# Fitting a minibinder to a bacterial lipoprotein

The surface this binder covers runs from arginine-rich strands, across loops, to a helix with exposed hydrophobic side chains. It belongs to the target, a periplasmic or secreted bacterial lipoprotein, or possibly one domain of it. All structures and changes in binding described here are computed, not measured.

Target sequence: MGTIPVLKPSEVSAILERLGFAVTRQRGSHKQFRHPDGRGTTVPFHKGRDISPILLRQIAHDISMNIEDFLSHKK

Starting binder, 71 residues: GDEEEEVEDYVEPFHRRREFFEELVKAGEVSPRFIRAFEKIEEKVENTRDPDTLEALFDELYDLLAEIEAS

Here is the predicted structure of the unmutated complex.
């Protein structure tokens, strides 16, 4: 039984990039990630504020992945 | 145009975020008091086409999720 971690925004970005997403737009502290297949999500990059498990689940949902598959790309 | 494309960068993910929120409610992970807060954010998203306002609303959504997680 896996526990969903807290990740730094840079770690979330690395997962998204490994999945084929790229930053296409930035507004304020949010970066917009887009995949060539049309999927997209936005990730907050607030200084000193990590990405909690619930936001990770939301991000995975944005791109039509279950959280376990999403996290399997951390490495 | 380009403004519609930038607005869609927020509106499209928001539909999925509403679905996610509803799944959390159904699973019993969200106290009913947070439902009204989400609905207020949703109403504002549906009534603006300003990307700066949409970005701020996504921060409000993140703050709401943090409150839910901490509750």
């Amino acid at each position: 039984m896996g526990t969903i971690p807290v990740l730094k925004p840079s770690e979330v970005s690395a997962i998204l990039e490994r999945l084929g997403f790229a930053v296409t737009r930035q507004r304020g502290s949010h970066k917009q990630f887009r995949h060539p297949d049309g999927r997209g999500t936005t990730v907050p990059f607030h200084k000193g504020r990590d990405i909690s498990p619930i936001l990770l689940r939301q991000i995975a949902h944005d791109i039509s992945m279950n959280i376990e598959d999403f996290l399997s790309h951390k490495k | 145009g380009d403004e519609e494309e930038e607005v869609e960068d927020y509106v499209e993910p928001f539909h999925r975020r509403r679905e996610f929120f509803e799944e959390l409610v159904k699973a019993g992970e969200v106290s009913p008091r947070f439902i009204r807060a989400f609905e207020k954010i949703e109403e504002k998203v549906e009534n603006t086409r300003d990307p700066d306002t949409l970005e701020a609303l996504f921060d409000e959504l993140y703050d709401l999720l943090a409150e839910i997680e901490a509750s």

The binder meets the target mainly through its first and third helices. Each round makes one swap in the running best, which changes only when a swap improves on it.

## Round 1: E19D

Does E19D leave binding intact?

Prediction: Yes, essentially untouched. Glutamate and aspartate at this first-helix position both merely graze target His61, so shortening the acid probably has little to disturb.

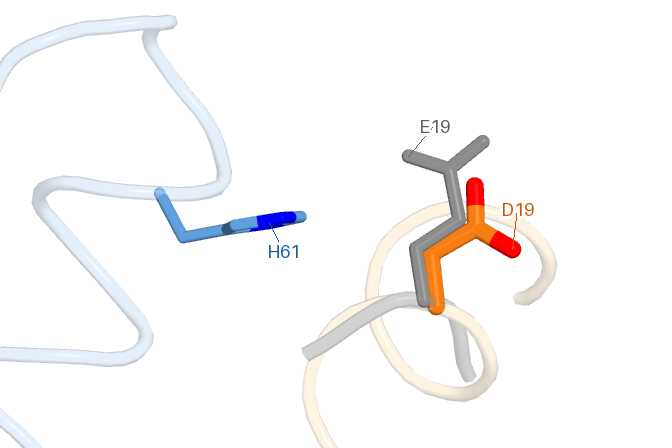
E19D beside target His61, with the old side chain gray, the new one orange and the target blue. Throughout, dashed lines are the polar contacts of just the one model drawn; the text goes by what most predictions agree on, which may be fewer bonds.

## Round 2: E23I

Does the E23I variant bind less or more avidly than the running best?

Prediction: About equally avidly. One turn further along, hydrophobic isoleucine only brushes target His61, as the glutamate does. Binder Glu19 picks up a hydrogen bond to that histidine, without evident benefit.

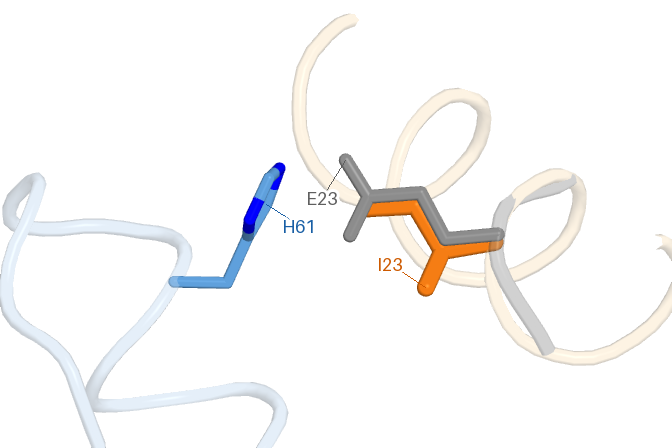
E23I beside target His61.

## Round 3: D9Q

Does binding survive D9Q intact?

Prediction: No, it weakens. Binder Asp9, in the first helix, forms salt bridges with target Arg25 and Arg34. Neutral glutamine still rests against target Gln32 and adds a hydrogen bond to the backbone of target Phe33, but this apparently cannot replace the charge pairing.

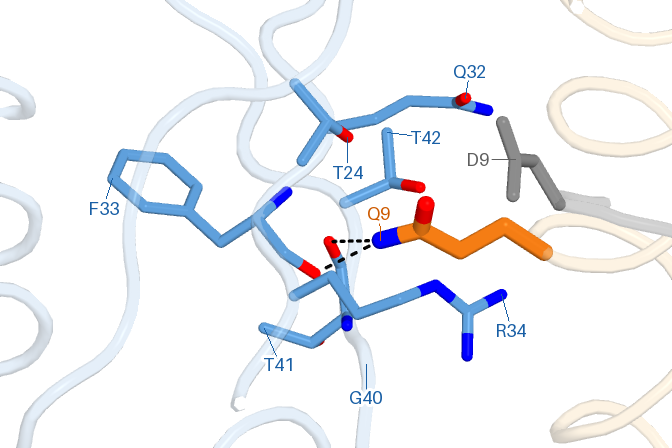
D9Q among target residues including Gln32, Phe33 and Arg34.

## Round 4: E19T

Does E19T leave binding intact?

Prediction: Yes, essentially unchanged. Threonine, like both acids, stays at the fringe of target His61. Contacts shift elsewhere, but position 19 seems not to need a charge.

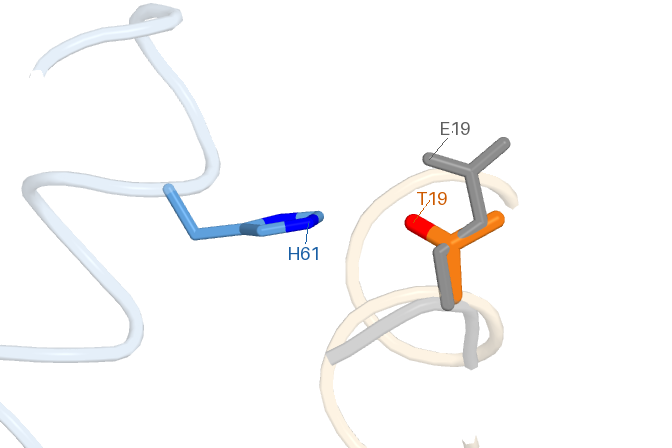
E19T beside target His61.

## Round 5: P13A

Is binding less or more avid with P13A?

Prediction: More avid, and the swap is carried forward. Proline lightly touches target Gly40 and Asp62, while alanine just reaches target Thr42. Proline lacks the backbone NH used in helical hydrogen bonding, so alanine may let the first helix settle better.

Nearby, binder Arg16 trades hydrogen bonds with target His61 and Asp62 for one to the backbone of target Gly40, although this brings it near the positive target Arg34.

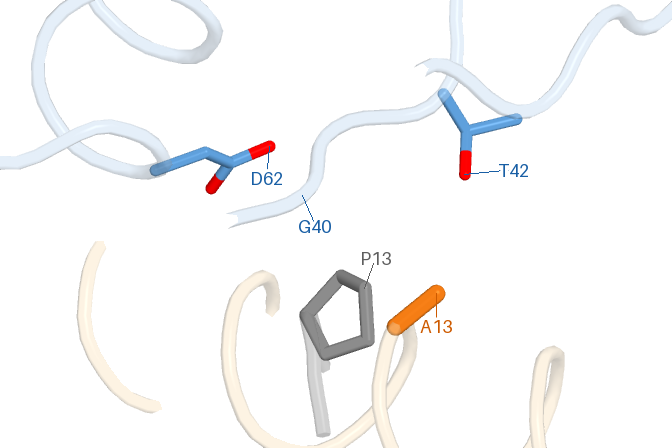
P13A with target Gly40, Thr42 and Asp62.

## Round 6: A66E

Does binding survive A66E intact?

Prediction: Yes, at about the same strength. This third-helix alanine hardly reaches target Arg49, whereas glutamate forms a salt bridge with it and leans on target Ser52. The cost of drawing these charges out of water may cancel the gain.

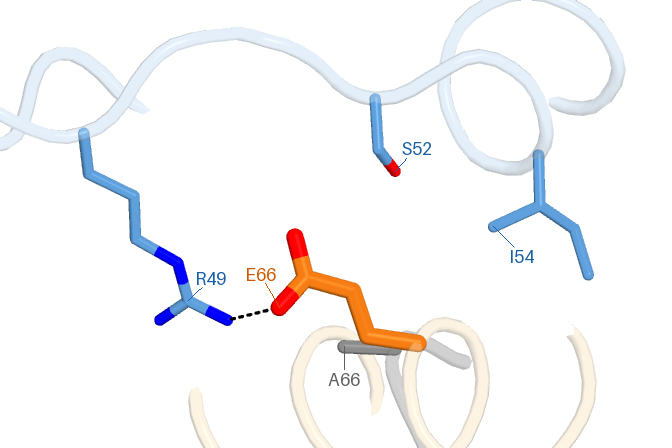
A66E with target Arg49, Ser52 and Ile54.

## Round 7: I68R

Does I68R leave binding intact?

Prediction: No, it impairs binding severely. Binder Ile68, in the third helix, nestles against target Ile54, while arginine finds no lasting partner on the target. A long, charged side chain is probably a poor substitute at this hydrophobic contact.

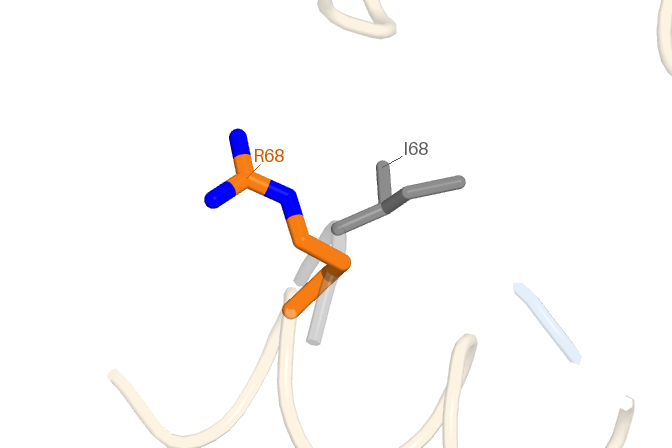
I68R, with the old binder laid onto the new pose and no target residue near enough to draw.

## Round 8: D9Q

With Ala13 in the binder, does D9Q make binding less or more avid?

Prediction: Less avid. The salt bridges to target Arg25 and Arg34 vanish again, leaving glutamine against target Gln32. The repeat supports the inference that negative charge matters here.

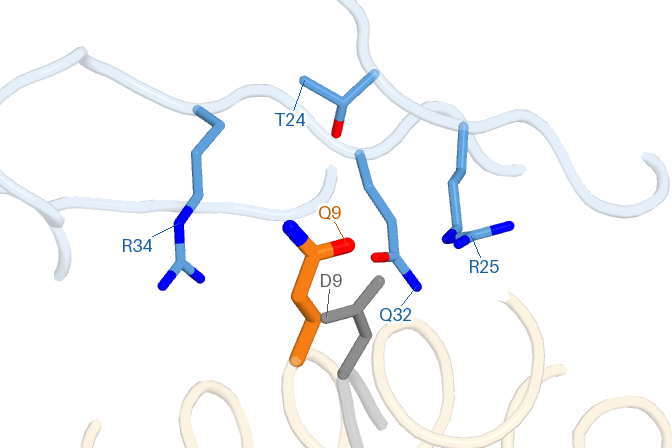
D9Q with target Thr24, Arg25, Gln32 and Arg34.

## Round 9: D2E

Does binding survive D2E intact?

Prediction: Yes, with little change. At the start of the first helix, aspartate scarcely meets target Arg25, while the longer glutamate forms a salt bridge. Helix ends often fray, which may limit its value.

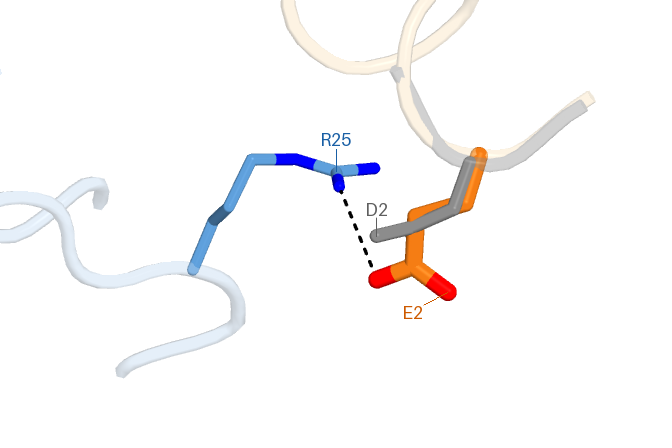
D2E beside target Arg25.

## Round 10: E55D

Does E55D leave binding intact?

Prediction: Yes, and it improves it, so Asp55 joins Ala13 in the running best. Both acids at this third-helix position touch target Arg27 and hydrogen-bond to target His30 and the backbone of target Ser29. Aspartate, however, lies against target Gly28 rather than His30.

The shorter side chain may allow a snugger fit, since binder Phe58 now meets target His30 and Thr42. Some contacts lapse, including that of binder Phe20 with target Ile54.

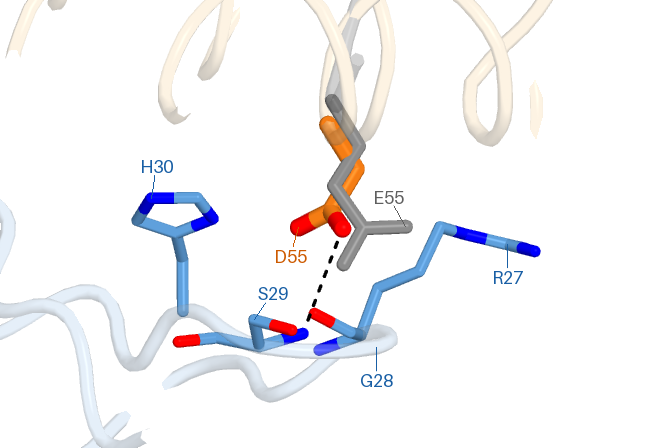
E55D with target Arg27, Gly28, Ser29 and His30.

## Round 11: D2E

On this new running best, is the D2E variant less or more avid?

Prediction: About equally avid. Binder Asp2 now forms its own salt bridge with target Arg25, and glutamate simply reproduces it.

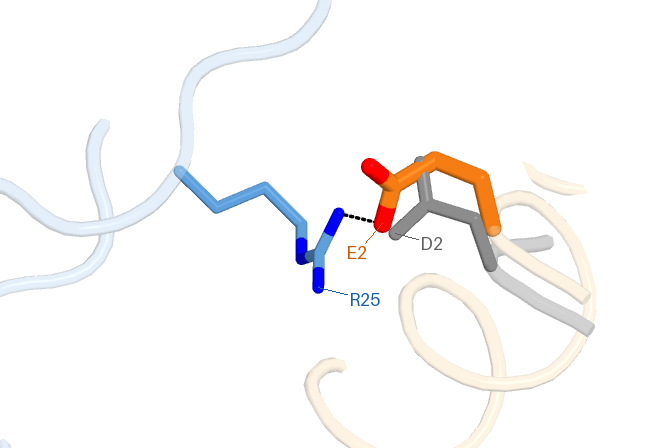
D2E next to target Arg25.

## Round 12: Y10F

Does binding survive Y10F intact?

Prediction: Yes, much as before. Either ring extends from the first helix to rest on target Arg27, suggesting that the tyrosine hydroxyl is dispensable.

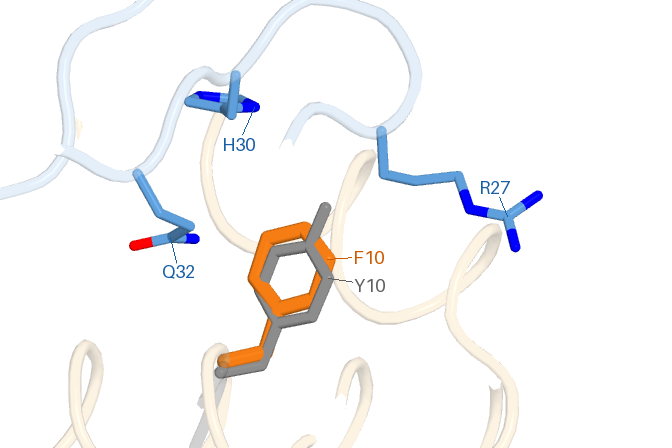
Y10F with target Arg27, His30 and Gln32.

## Round 13: E5D

Does E5D leave binding intact?

Prediction: Yes, essentially untouched. This first-helix swap preserves the charge, and neither acid makes more than glancing contact with target Arg25.

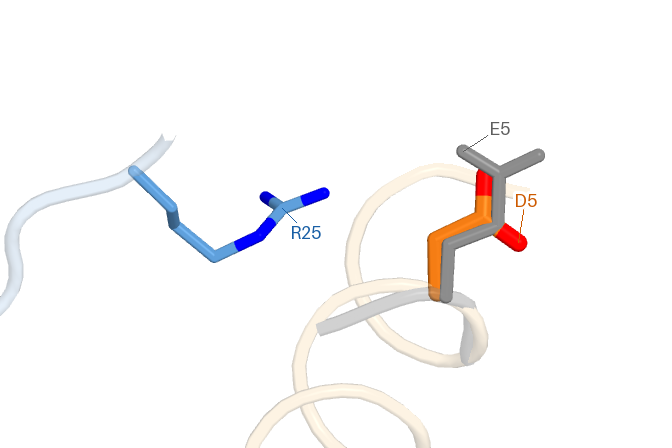
E5D beside target Arg25.

## Round 14: Y62Q

Does the Y62Q variant bind less or more avidly than the running best?

Prediction: About equally avidly. In the third helix, glutamine keeps tyrosine's contacts with target Pro44, Arg49 and Leu55 but loses its hydrogen bonds to the target backbone at Asp50 and Ser52. Filling this space may matter more than making those bonds.

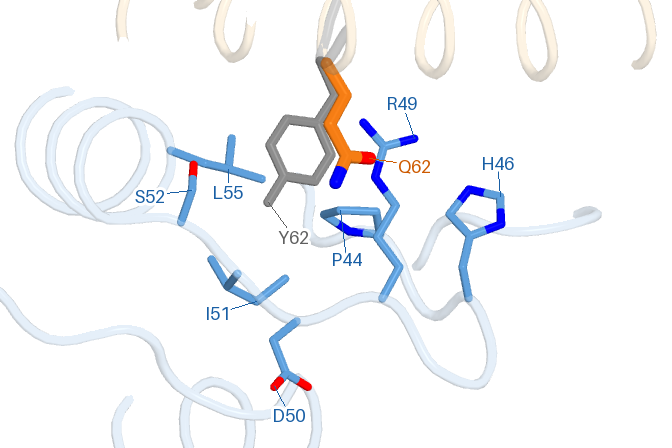
Y62Q among target residues including Pro44, Arg49, Asp50, Ser52 and Leu55.

## Round 15: I68R

With Asp55 in the binder, does binding survive I68R intact?

Prediction: No, it weakens greatly. This time arginine retains isoleucine's contact with target Ile54, but its charge sits near target Arg57. Hydrogen bonds to target Ser29 and Ser52 also disappear elsewhere. Both attempts suggest that arginine suits this hydrophobic spot poorly, and repulsion may add to the cost.

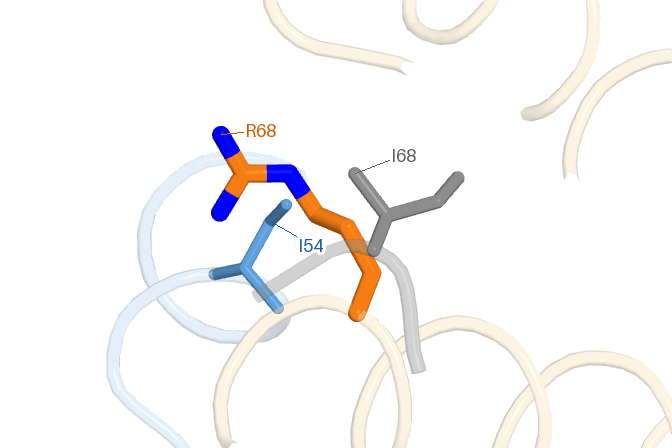
I68R beside target Ile54.

## Round 16: R16T

Does R16T leave binding intact?

Prediction: No, it impairs binding sharply. From the first helix, binder Arg16 touches target Gly40 and Asp62, hydrogen-bonds to the Gly40 backbone, and bonds through its own backbone to target Gln58. Threonine offers only a hydrogen bond to target Asp62, and binder Phe58 loses contact with target His30 and Thr42. Arginine's reach apparently outweighs any repulsion from target Arg34.

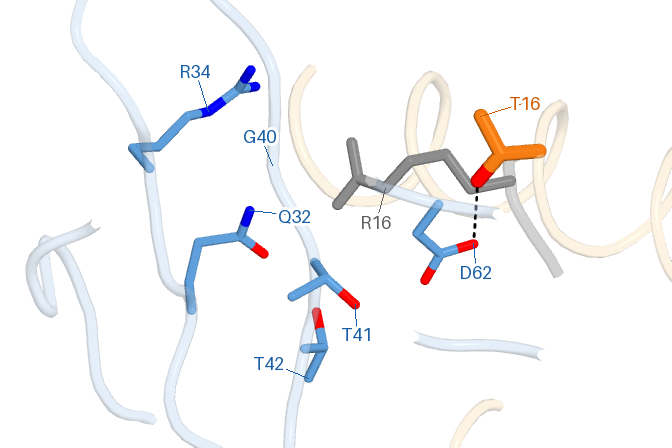
R16T among target residues including Arg34, Gly40, Thr42 and Asp62.

## Round 17: R18K

Is binding less or more avid with R18K?

Prediction: About equally avid. Neither side chain at this first-helix position engages the target consistently, and the positive charge is preserved.

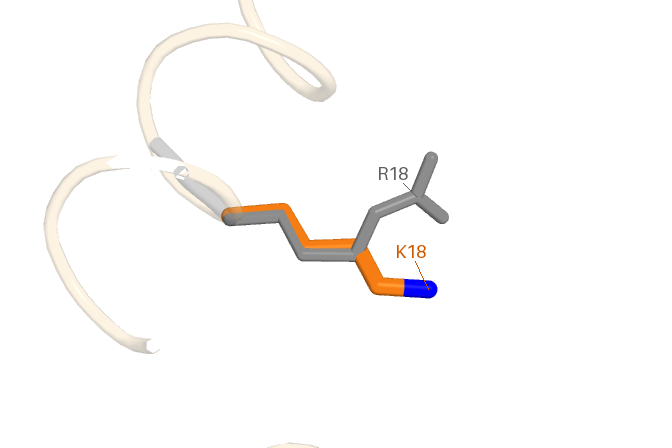
R18K, with no target residue near enough to draw.

## The overall best

The best design carries P13A and E55D, and is predicted to bind far better than the starting binder.

Final sequence: GDEEEEVEDYVEAFHRRREFFEELVKAGEVSPRFIRAFEKIEEKVENTRDPDTLDALFDELYDLLAEIEAS

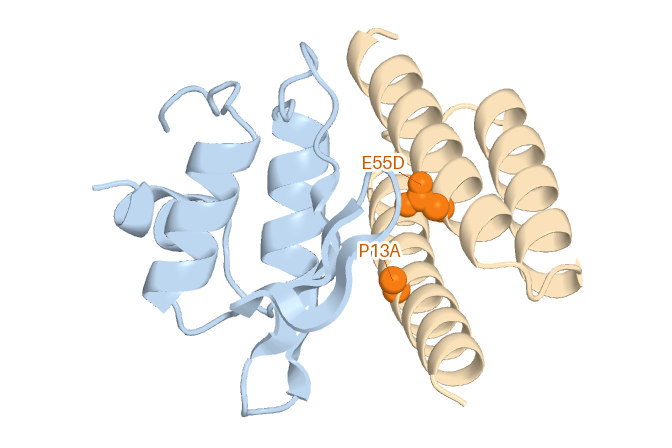
The final complex, with the target pale blue, the binder pale orange and the side chains changed by P13A and E55D as orange spheres.

## What this target wants from a binder

The predictions favor acids facing the target's arginines. The clearest case is binder Asp9, paired with target Arg25 and Arg34. Binder Glu6 and Asp52 also pair with target Arg27, binder Asp63 with target Arg49, and binder Glu29 with target Arg57, though no swap tests these. At binder position 55, beside the target loop at Gly28 and Ser29, aspartate is favored over glutamate.

Along the target helix, the models favor hydrophobic cover, notably binder Ile68 against target Ile54, with the untested binder Leu65 and Phe20 also meeting that helix. In the binder's first helix, they favor alanine over proline at position 13 and a long, hydrogen-bonding arginine at position 16.

The changes to avoid, on these predictions, are neutralizing binder Asp9, shortening binder Arg16 to threonine and putting arginine at position 68. Binder positions 2, 5, 10, 18, 19, 23, 62 and 66 tolerate the swaps tried, and an extra salt bridge at the rim does not by itself bring stronger predicted binding.